The target is an ADP-ribosyltransferase from Enterobacterales.

Target sequence: MTGLSACLGRSTYDELAEQMESRKGCHDDVWEVDDKVSIFYYTGDNYLQINESLREYSTNALVTKDTKIKSVADFISSALSKTKDHSYDLVFRWENDVHLDIRSVEVGNIIRYASFVSTSVDPKFTFYNSKPRKLTIKEPLGAYIADYSKCNIESELLIDKGAFFIIEHIDVKSNSIALRQLDSSELLQIKTNLINGEVA

Starting nanobody, numbered sequentially rather than by an antibody scheme: QVQLVESGGGLVQAGGSLRLSCAASGITVSSAHMAWYRQDPGKQRALVARIFISGSTEYDDSVKGRFTISRDNAKNTVHLQMNSLKPEDTAVYYCNAVISRLDSGYWGQGTQVTVSS

Folding the sequences together gives this model.
Amino acid sequence: MTGLSACLGRSTYDELAEQMESRKGCHDDVWEVDDKVSIFYYTGDNYLQINESLREYSTNALVTKDTKIKSVADFISSALSKTKDHSYDLVFRWENDVHLDIRSVEVGNIIRYASFVSTSVDPKFTFYNSKPRKLTIKEPLGAYIADYSKCNIESELLIDKGAFFIIEHIDVKSNSIALRQLDSSELLQIKTNLINGEVA
Amino acid sequence: QVQLVESGGGLVQAGGSLRLSCAASGITVSSAHMAWYRQDPGKQRALVARIFISGSTEYDDSVKGRFTISRDNAKNTVHLQMNSLKPEDTAVYYCNAVISRLDSGYWGQGTQVTVSS
Repeated sequence: MTGLSACLGRSTYDELAEQMESRKGCHDDVWEVDDKVSIFYYTGDNYLQINESLREYSTNALVTKDTKIKSVADFISSALSKTKDHSYDLVFRWENDVHLDIRSVEVGNIIRYASFVSTSVDPKFTFYNSKPRKLTIKEPLGAYIADYSKCNIESELLIDKGAFFIIEHIDVKSNSIALRQLDSSELLQIKTNLINGEVA
Repeated sequence: QVQLVESGGGLVQAGGSLRLSCAASGITVSSAHMAWYRQDPGKQRALVARIFISGSTEYDDSVKGRFTISRDNAKNTVHLQMNSLKPEDTAVYYCNAVISRLDSGYWGQGTQVTVSS
């Protein structure tokens, strides 16, 4: 019994594992069944609870009430750590002011998403008849997961929880923000500068 | 433009009932994950109840058996029936709509619920 099987329960795990054994996708050379199951589980209805727990933990410093959700998040992160898709220069996300208030930030600010960051490689994708704020993210460090997703029409590239981004452009008229994802070397330099009293 | 407008809040005695309504425009409530959150002063918004696109529901443990979330597709509204209210249910209640992992969703402006002993 894998740790993921214990988190999801045997019946749920066995059903998803059977589906994922027959599923073909661009990460089949690296991802084992548990990697695929964790991604598929996220892409159903469970992303709401998972991301909400990650945001809550980040602000409260306490572990989440549901240790199963925290463990599943770690399995998802493990899958994402095994591969990144570098063929996408830009990815897109749409959101309102709740998580990123355009009036409280400026170009050069560094922001952190405690949650996983779901994006689309399709610049025209949206379910809305009106458009919320568009986020354009350059140099994403994520994995294309549509092949393993419950809803593949989103053409999703998934960025791991806890990612940092720098704001490169704000366009109030078009209600858009351009971000660039920071890699680990850039983050190390920023942390070093902050310890030394320098501003990044 | 997507807009969510809450109504039905107010002052009520403990043990009483309230029915919150969330009128949606710019989205279809049957095509979104709809939820009610509460916010206490100095805290983050916390989930109270959710109804998924599929129609399945989830509730915070503290409200199970007392609160019911439902959709009225003809009026494009979501309701929270709040029964057996307790003073600890006092909070600002917000309607939330999410249709995709690709966005953070939409929020109403909130409605105050106050339960007096």

Every structure and binding verdict here comes from a computed prediction, not a measurement.

The first step is L102→T in the nanobody's CDR3. The leucine makes a backbone hydrogen bond with target W94 and nestles among W94, S118, T119, S120, F125 and E154. The modelled interaction gets stronger, and this variant becomes the parent sequence, the base for further swaps. Threonine gives up packing against W94 and F125 but keeps the backbone bond and adds hydrogen bonds to E154. A compact, branched side chain probably fits this partly polar pocket more comfortably.

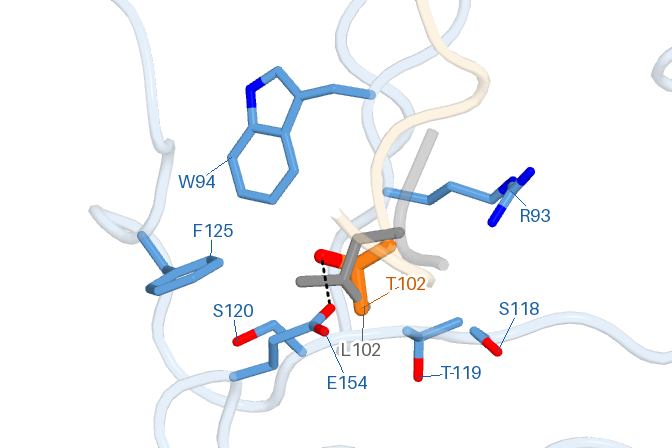
L102→T, with the old side chain in gray, the new one in orange, and target residues including W94, S118 and E154 in blue. Dashes in these pictures mark polar contacts in a single prediction; the text counts only contacts that most of the models share.

Next comes S100→T, at a CDR3 serine that touches target F127 and hydrogen-bonds to E154. The variant underperforms in silico, so serine stays. Threonine contacts F125, F127 and E154 but loses the hydrogen bond, suggesting that its extra methyl group pushes the hydroxyl out of position.

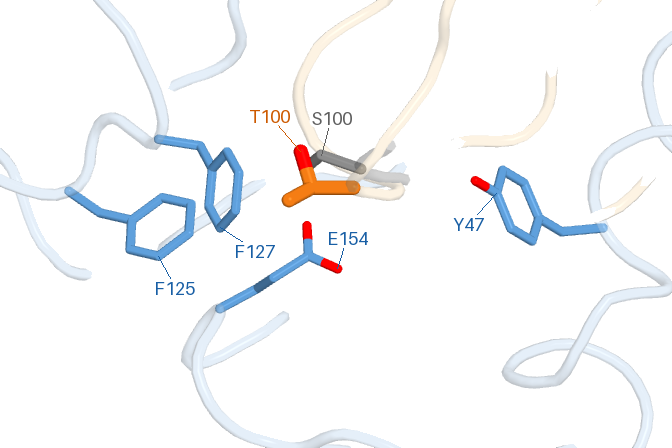
S100→T beside target F125, F127 and E154.

R101→H replaces a CDR3 arginine that forms salt bridges with target E154 and E156, lies against Y42, T43 and Y47, and hydrogen-bonds to the backbones of T43 and C151. By the model, this design is far less likely to bind, and it is dropped. No reliable bound structure emerges. Histidine is short and mostly uncharged, so it presumably cannot match arginine's reach toward the two glutamates.

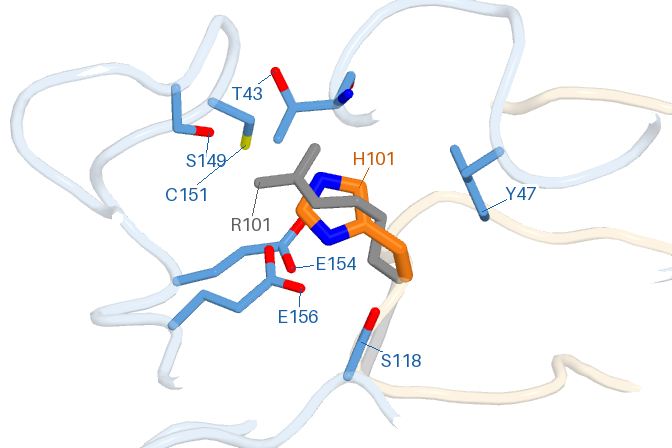
R101→H among target Y47, E154 and E156.

The following step pairs R101→T, at that same arginine, with G105→A, at a CDR3 glycine whose backbone hydrogen-bonds to target N96. The pair is expected to reduce affinity sharply, and neither swap is kept. The nanobody's placement becomes uncertain. Losing arginine could be explanation enough, though the effect of alanine cannot be separated out.

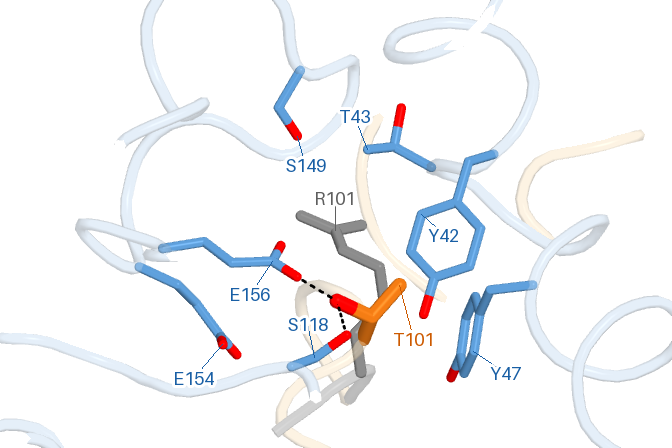
R101→T with target Y42, Y47, E154 and E156.

R50→N and T102→K arrive together. R50, in CDR2, rests against target L48, while T102 sits by S118, T119 and S120 and bonds to W94 and E154. The modelled interaction gets much weaker, leaving the parent sequence unchanged. With two swaps and no trustworthy complex, this step alone cannot assign the blame.

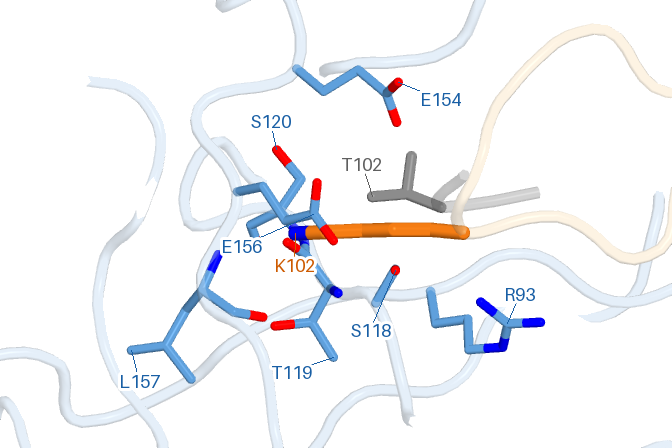
T102→K, laid onto the earlier design's pose, near target S118, S120 and E154.

T102→K is then made alone, in the same pocket beside target S118 and E154. It underperforms badly in silico and is discarded. Again the model finds no convincing way to dock the nanobody, so lysine is sufficient to do the damage. A positive charge might seem attractive near a glutamate, but the pocket is probably too small for so long a side chain.

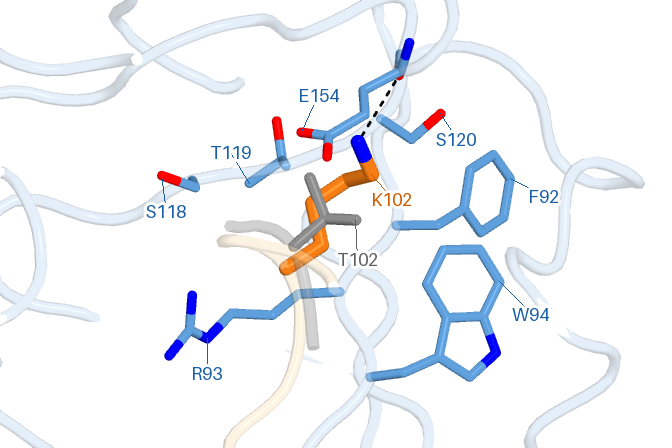
T102→K amid target W94, S118, T119 and E154.

S104→Q changes a CDR3 serine that touches target E95 and E198 and hydrogen-bonds to the backbones of W94 and N96. Predicted binding is about the same, and the parent sequence keeps its serine. Glutamine retains only the backbone bond with W94, while nanobody Y106 picks up a contact with target P132. The main chain may matter more here than the side chain.

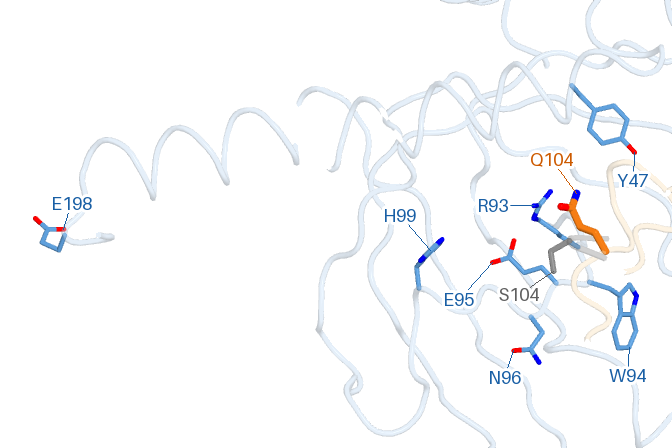
S104→Q alongside target W94, E95, N96 and E198.

In CDR2, R50→Y puts an aromatic ring in place of the arginine lying on target L48. The model rates this variant much less likely to bind, so R50 remains. There is no dependable structure to inspect. In the starting complex R50 also forms a salt bridge with target E52, which hints that a flexible, positive side chain suits this spot.

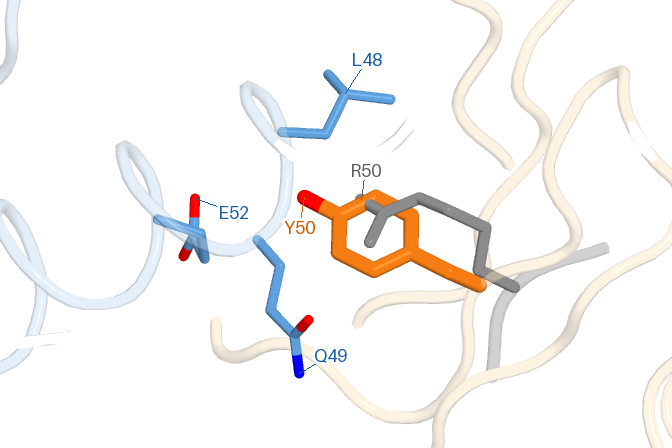
R50→Y facing target L48, Q49 and E52.

H33→N alters a CDR1 histidine that also leans on target L48. The swap is expected to enhance affinity, and it joins the parent sequence. Asparagine preserves the L48 contact and adds a hydrogen bond to neighboring Y47. Its small amide seems well placed to meet that tyrosine on the target helix.

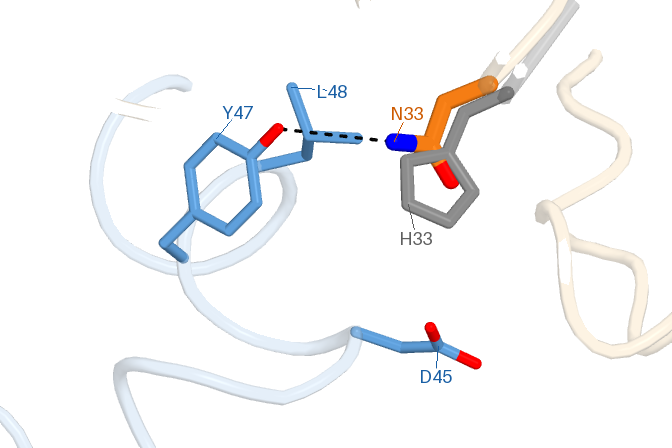
H33→N next to target D45, Y47 and L48.

Another step combines R50→L with Y106→D. The arginine touches target L48, and the CDR3 tyrosine hydrogen-bonds to the backbone of target S130. Predicted binding falls steeply, and both swaps are set aside. The model offers no firm binding geometry. The result fits a preference for arginine at position 50, but trading a large ring for a short acid at 106 may also contribute.

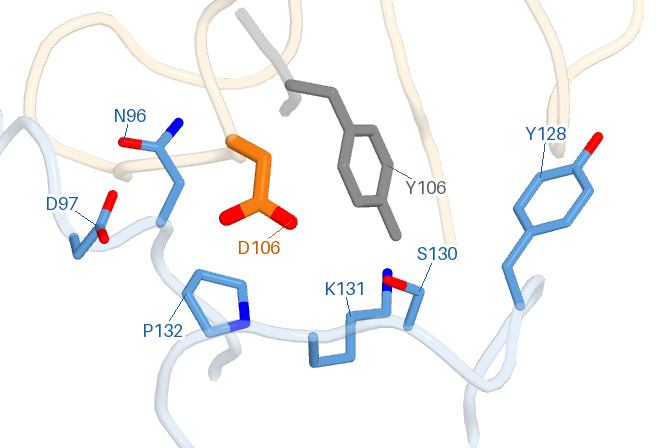
Y106→D, superimposed on the earlier design's pose, near target Y128, S130 and P132.

E58→N shortens and neutralizes a CDR2 glutamate that lies against target Q49 and hydrogen-bonds to it. The modelled interaction becomes far weaker, so glutamate is retained. The new contacts cannot be read with confidence, but asparagine, one carbon shorter, may simply fall short of Q49.

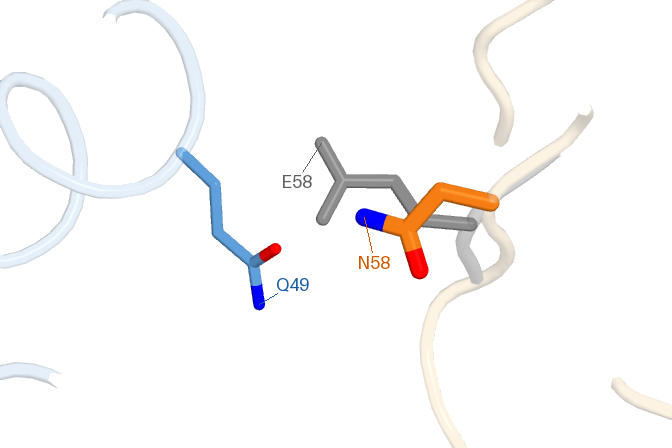
E58→N opposite target Q49.

Two CDR3 swaps follow, I99→Y and T102→V. The isoleucine contacts target F127 and Y128, and the threonine occupies the S118–S120 pocket, hydrogen-bonded to E154. This design outperforms the parent sequence in silico, and both swaps carry forward. Tyrosine reaches F125 as well as F127 and Y128. Valine forfeits the hydrogen bonds to E154 but regains packing against W94 and F125. Fuller contact with the target's aromatic rings is the likely benefit, although neither swap can be credited individually.

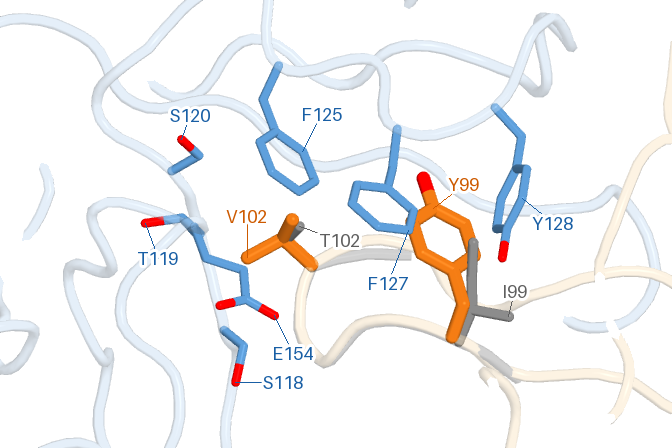
I99→Y and T102→V with target S118, F125, F127, Y128 and E154.

I27→A and Y99→W act on the same target loop, where CDR1's I27 touches Y128 and CDR3's Y99 spans F125, F127 and Y128. Expected affinity holds roughly level, and the parent sequence stands. Alanine still meets Y128, while tryptophan keeps F127 and Y128 but misses F125. Both positions may tolerate other hydrophobic residues, or the two effects may offset each other.

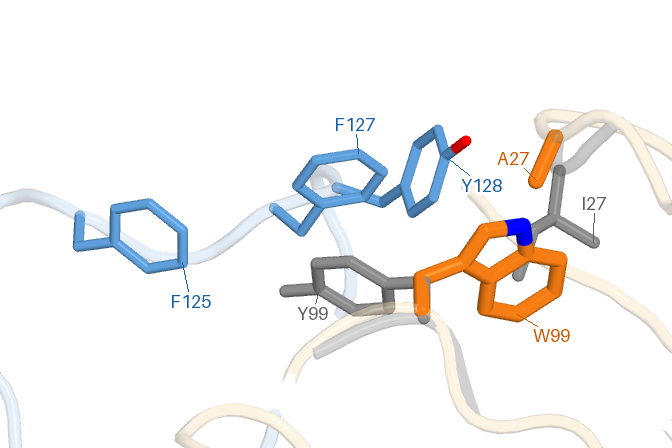
I27→A and Y99→W around target F125, F127 and Y128.

E58→K reverses the charge beside target Q49, and V102→L, made with it, returns leucine to the pocket by target W94 and F125. Binding is far less likely, by the model, and the pair is rejected. No credible complex is predicted. Position 58 has already proved sensitive and leucine has already trailed threonine at 102, so both could play a part.

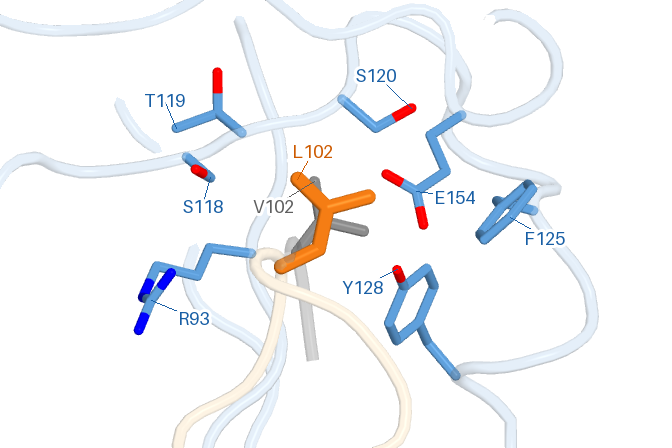
V102→L among target S118, S120, F125 and E154.

E58→N now comes up on the updated parent sequence, where the glutamate still hydrogen-bonds to target Q49. A large loss of affinity is expected, and E58 stays. This time the structure is interpretable, and asparagine only grazes Q49. That supports the idea that reach matters, though the lost charge may count too.

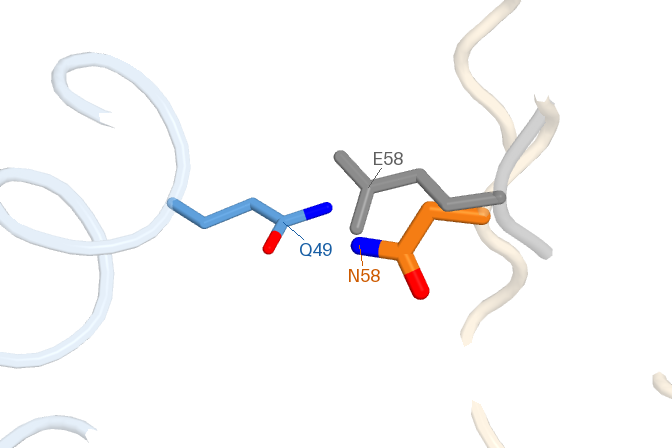
E58→N and target Q49.

S100→N revisits the CDR3 serine, which now touches target F125 and still hydrogen-bonds to E154. The variant underperforms by a wide margin in silico and is not adopted. Asparagine presses against F125 and E154 without making that bond, and a new hydrogen bond from the backbone of nanobody R101 to E154 does not make up for it. As with threonine, a larger side chain appears unable to reproduce serine's geometry.

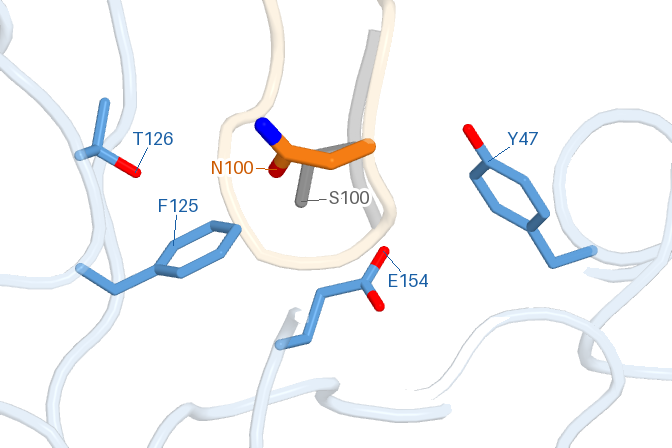
S100→N near target Y47, F125 and E154.

I27→S places a small polar residue where the CDR1 isoleucine meets target Y128. The modelled interaction weakens, so isoleucine is kept. Serine still touches Y128, but bonds shift in CDR3: S100 loses its hydrogen bond to target E154, and S104 rearranges its contacts with target R93, E95 and N96. A nonpolar residue at 27 may help keep CDR3 seated, although the contacts do not show how.

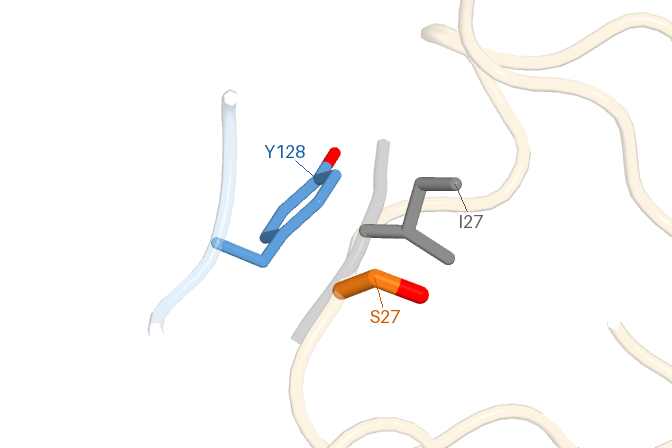
I27→S against target Y128.

The best design overall carries H33→N, I99→Y and L102→V, the valine arriving by way of threonine. It far outperforms the starting nanobody in silico, and its interface is predicted with confidence.

Final sequence: QVQLVESGGGLVQAGGSLRLSCAASGITVSSANMAWYRQDPGKQRALVARIFISGSTEYDDSVKGRFTISRDNAKNTVHLQMNSLKPEDTAVYYCNAVYSRVDSGYWGQGTQVTVSS

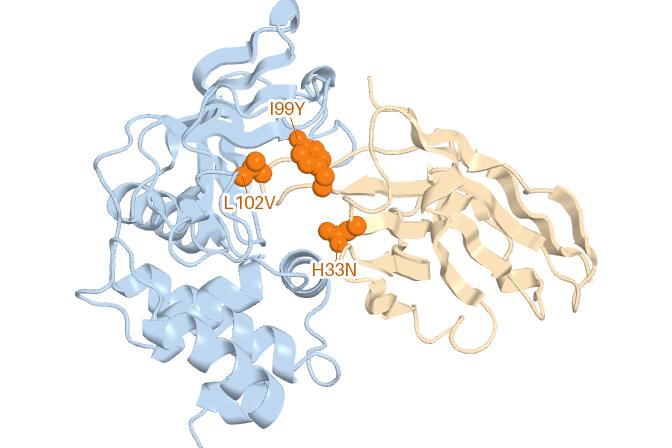
The whole final complex, with the target in pale blue, the nanobody in pale orange, and side chains that differ from the start as orange spheres.

For this target, the predictions favor a binder anchored by CDR3. They call for arginine at 101 to reach target E154 and E156, and serine at 100 to hydrogen-bond to E154. Position 102 does best with a compact, branched residue that fits against target S118–S120 while its backbone pairs with W94. The top combination is valine there with tyrosine at 99, lying across target F125, F127 and Y128.

Along the target helix, the model prefers nanobody N33 bonding to Y47, R50 beside L48 and E52, and E58 reaching Q49. Position 27 appears best kept nonpolar, while 104 accepts glutamine as well as serine. The changes to avoid, by these predictions, are replacing R101, R50 or E58, enlarging S100, and putting a long side chain, especially lysine, at 102.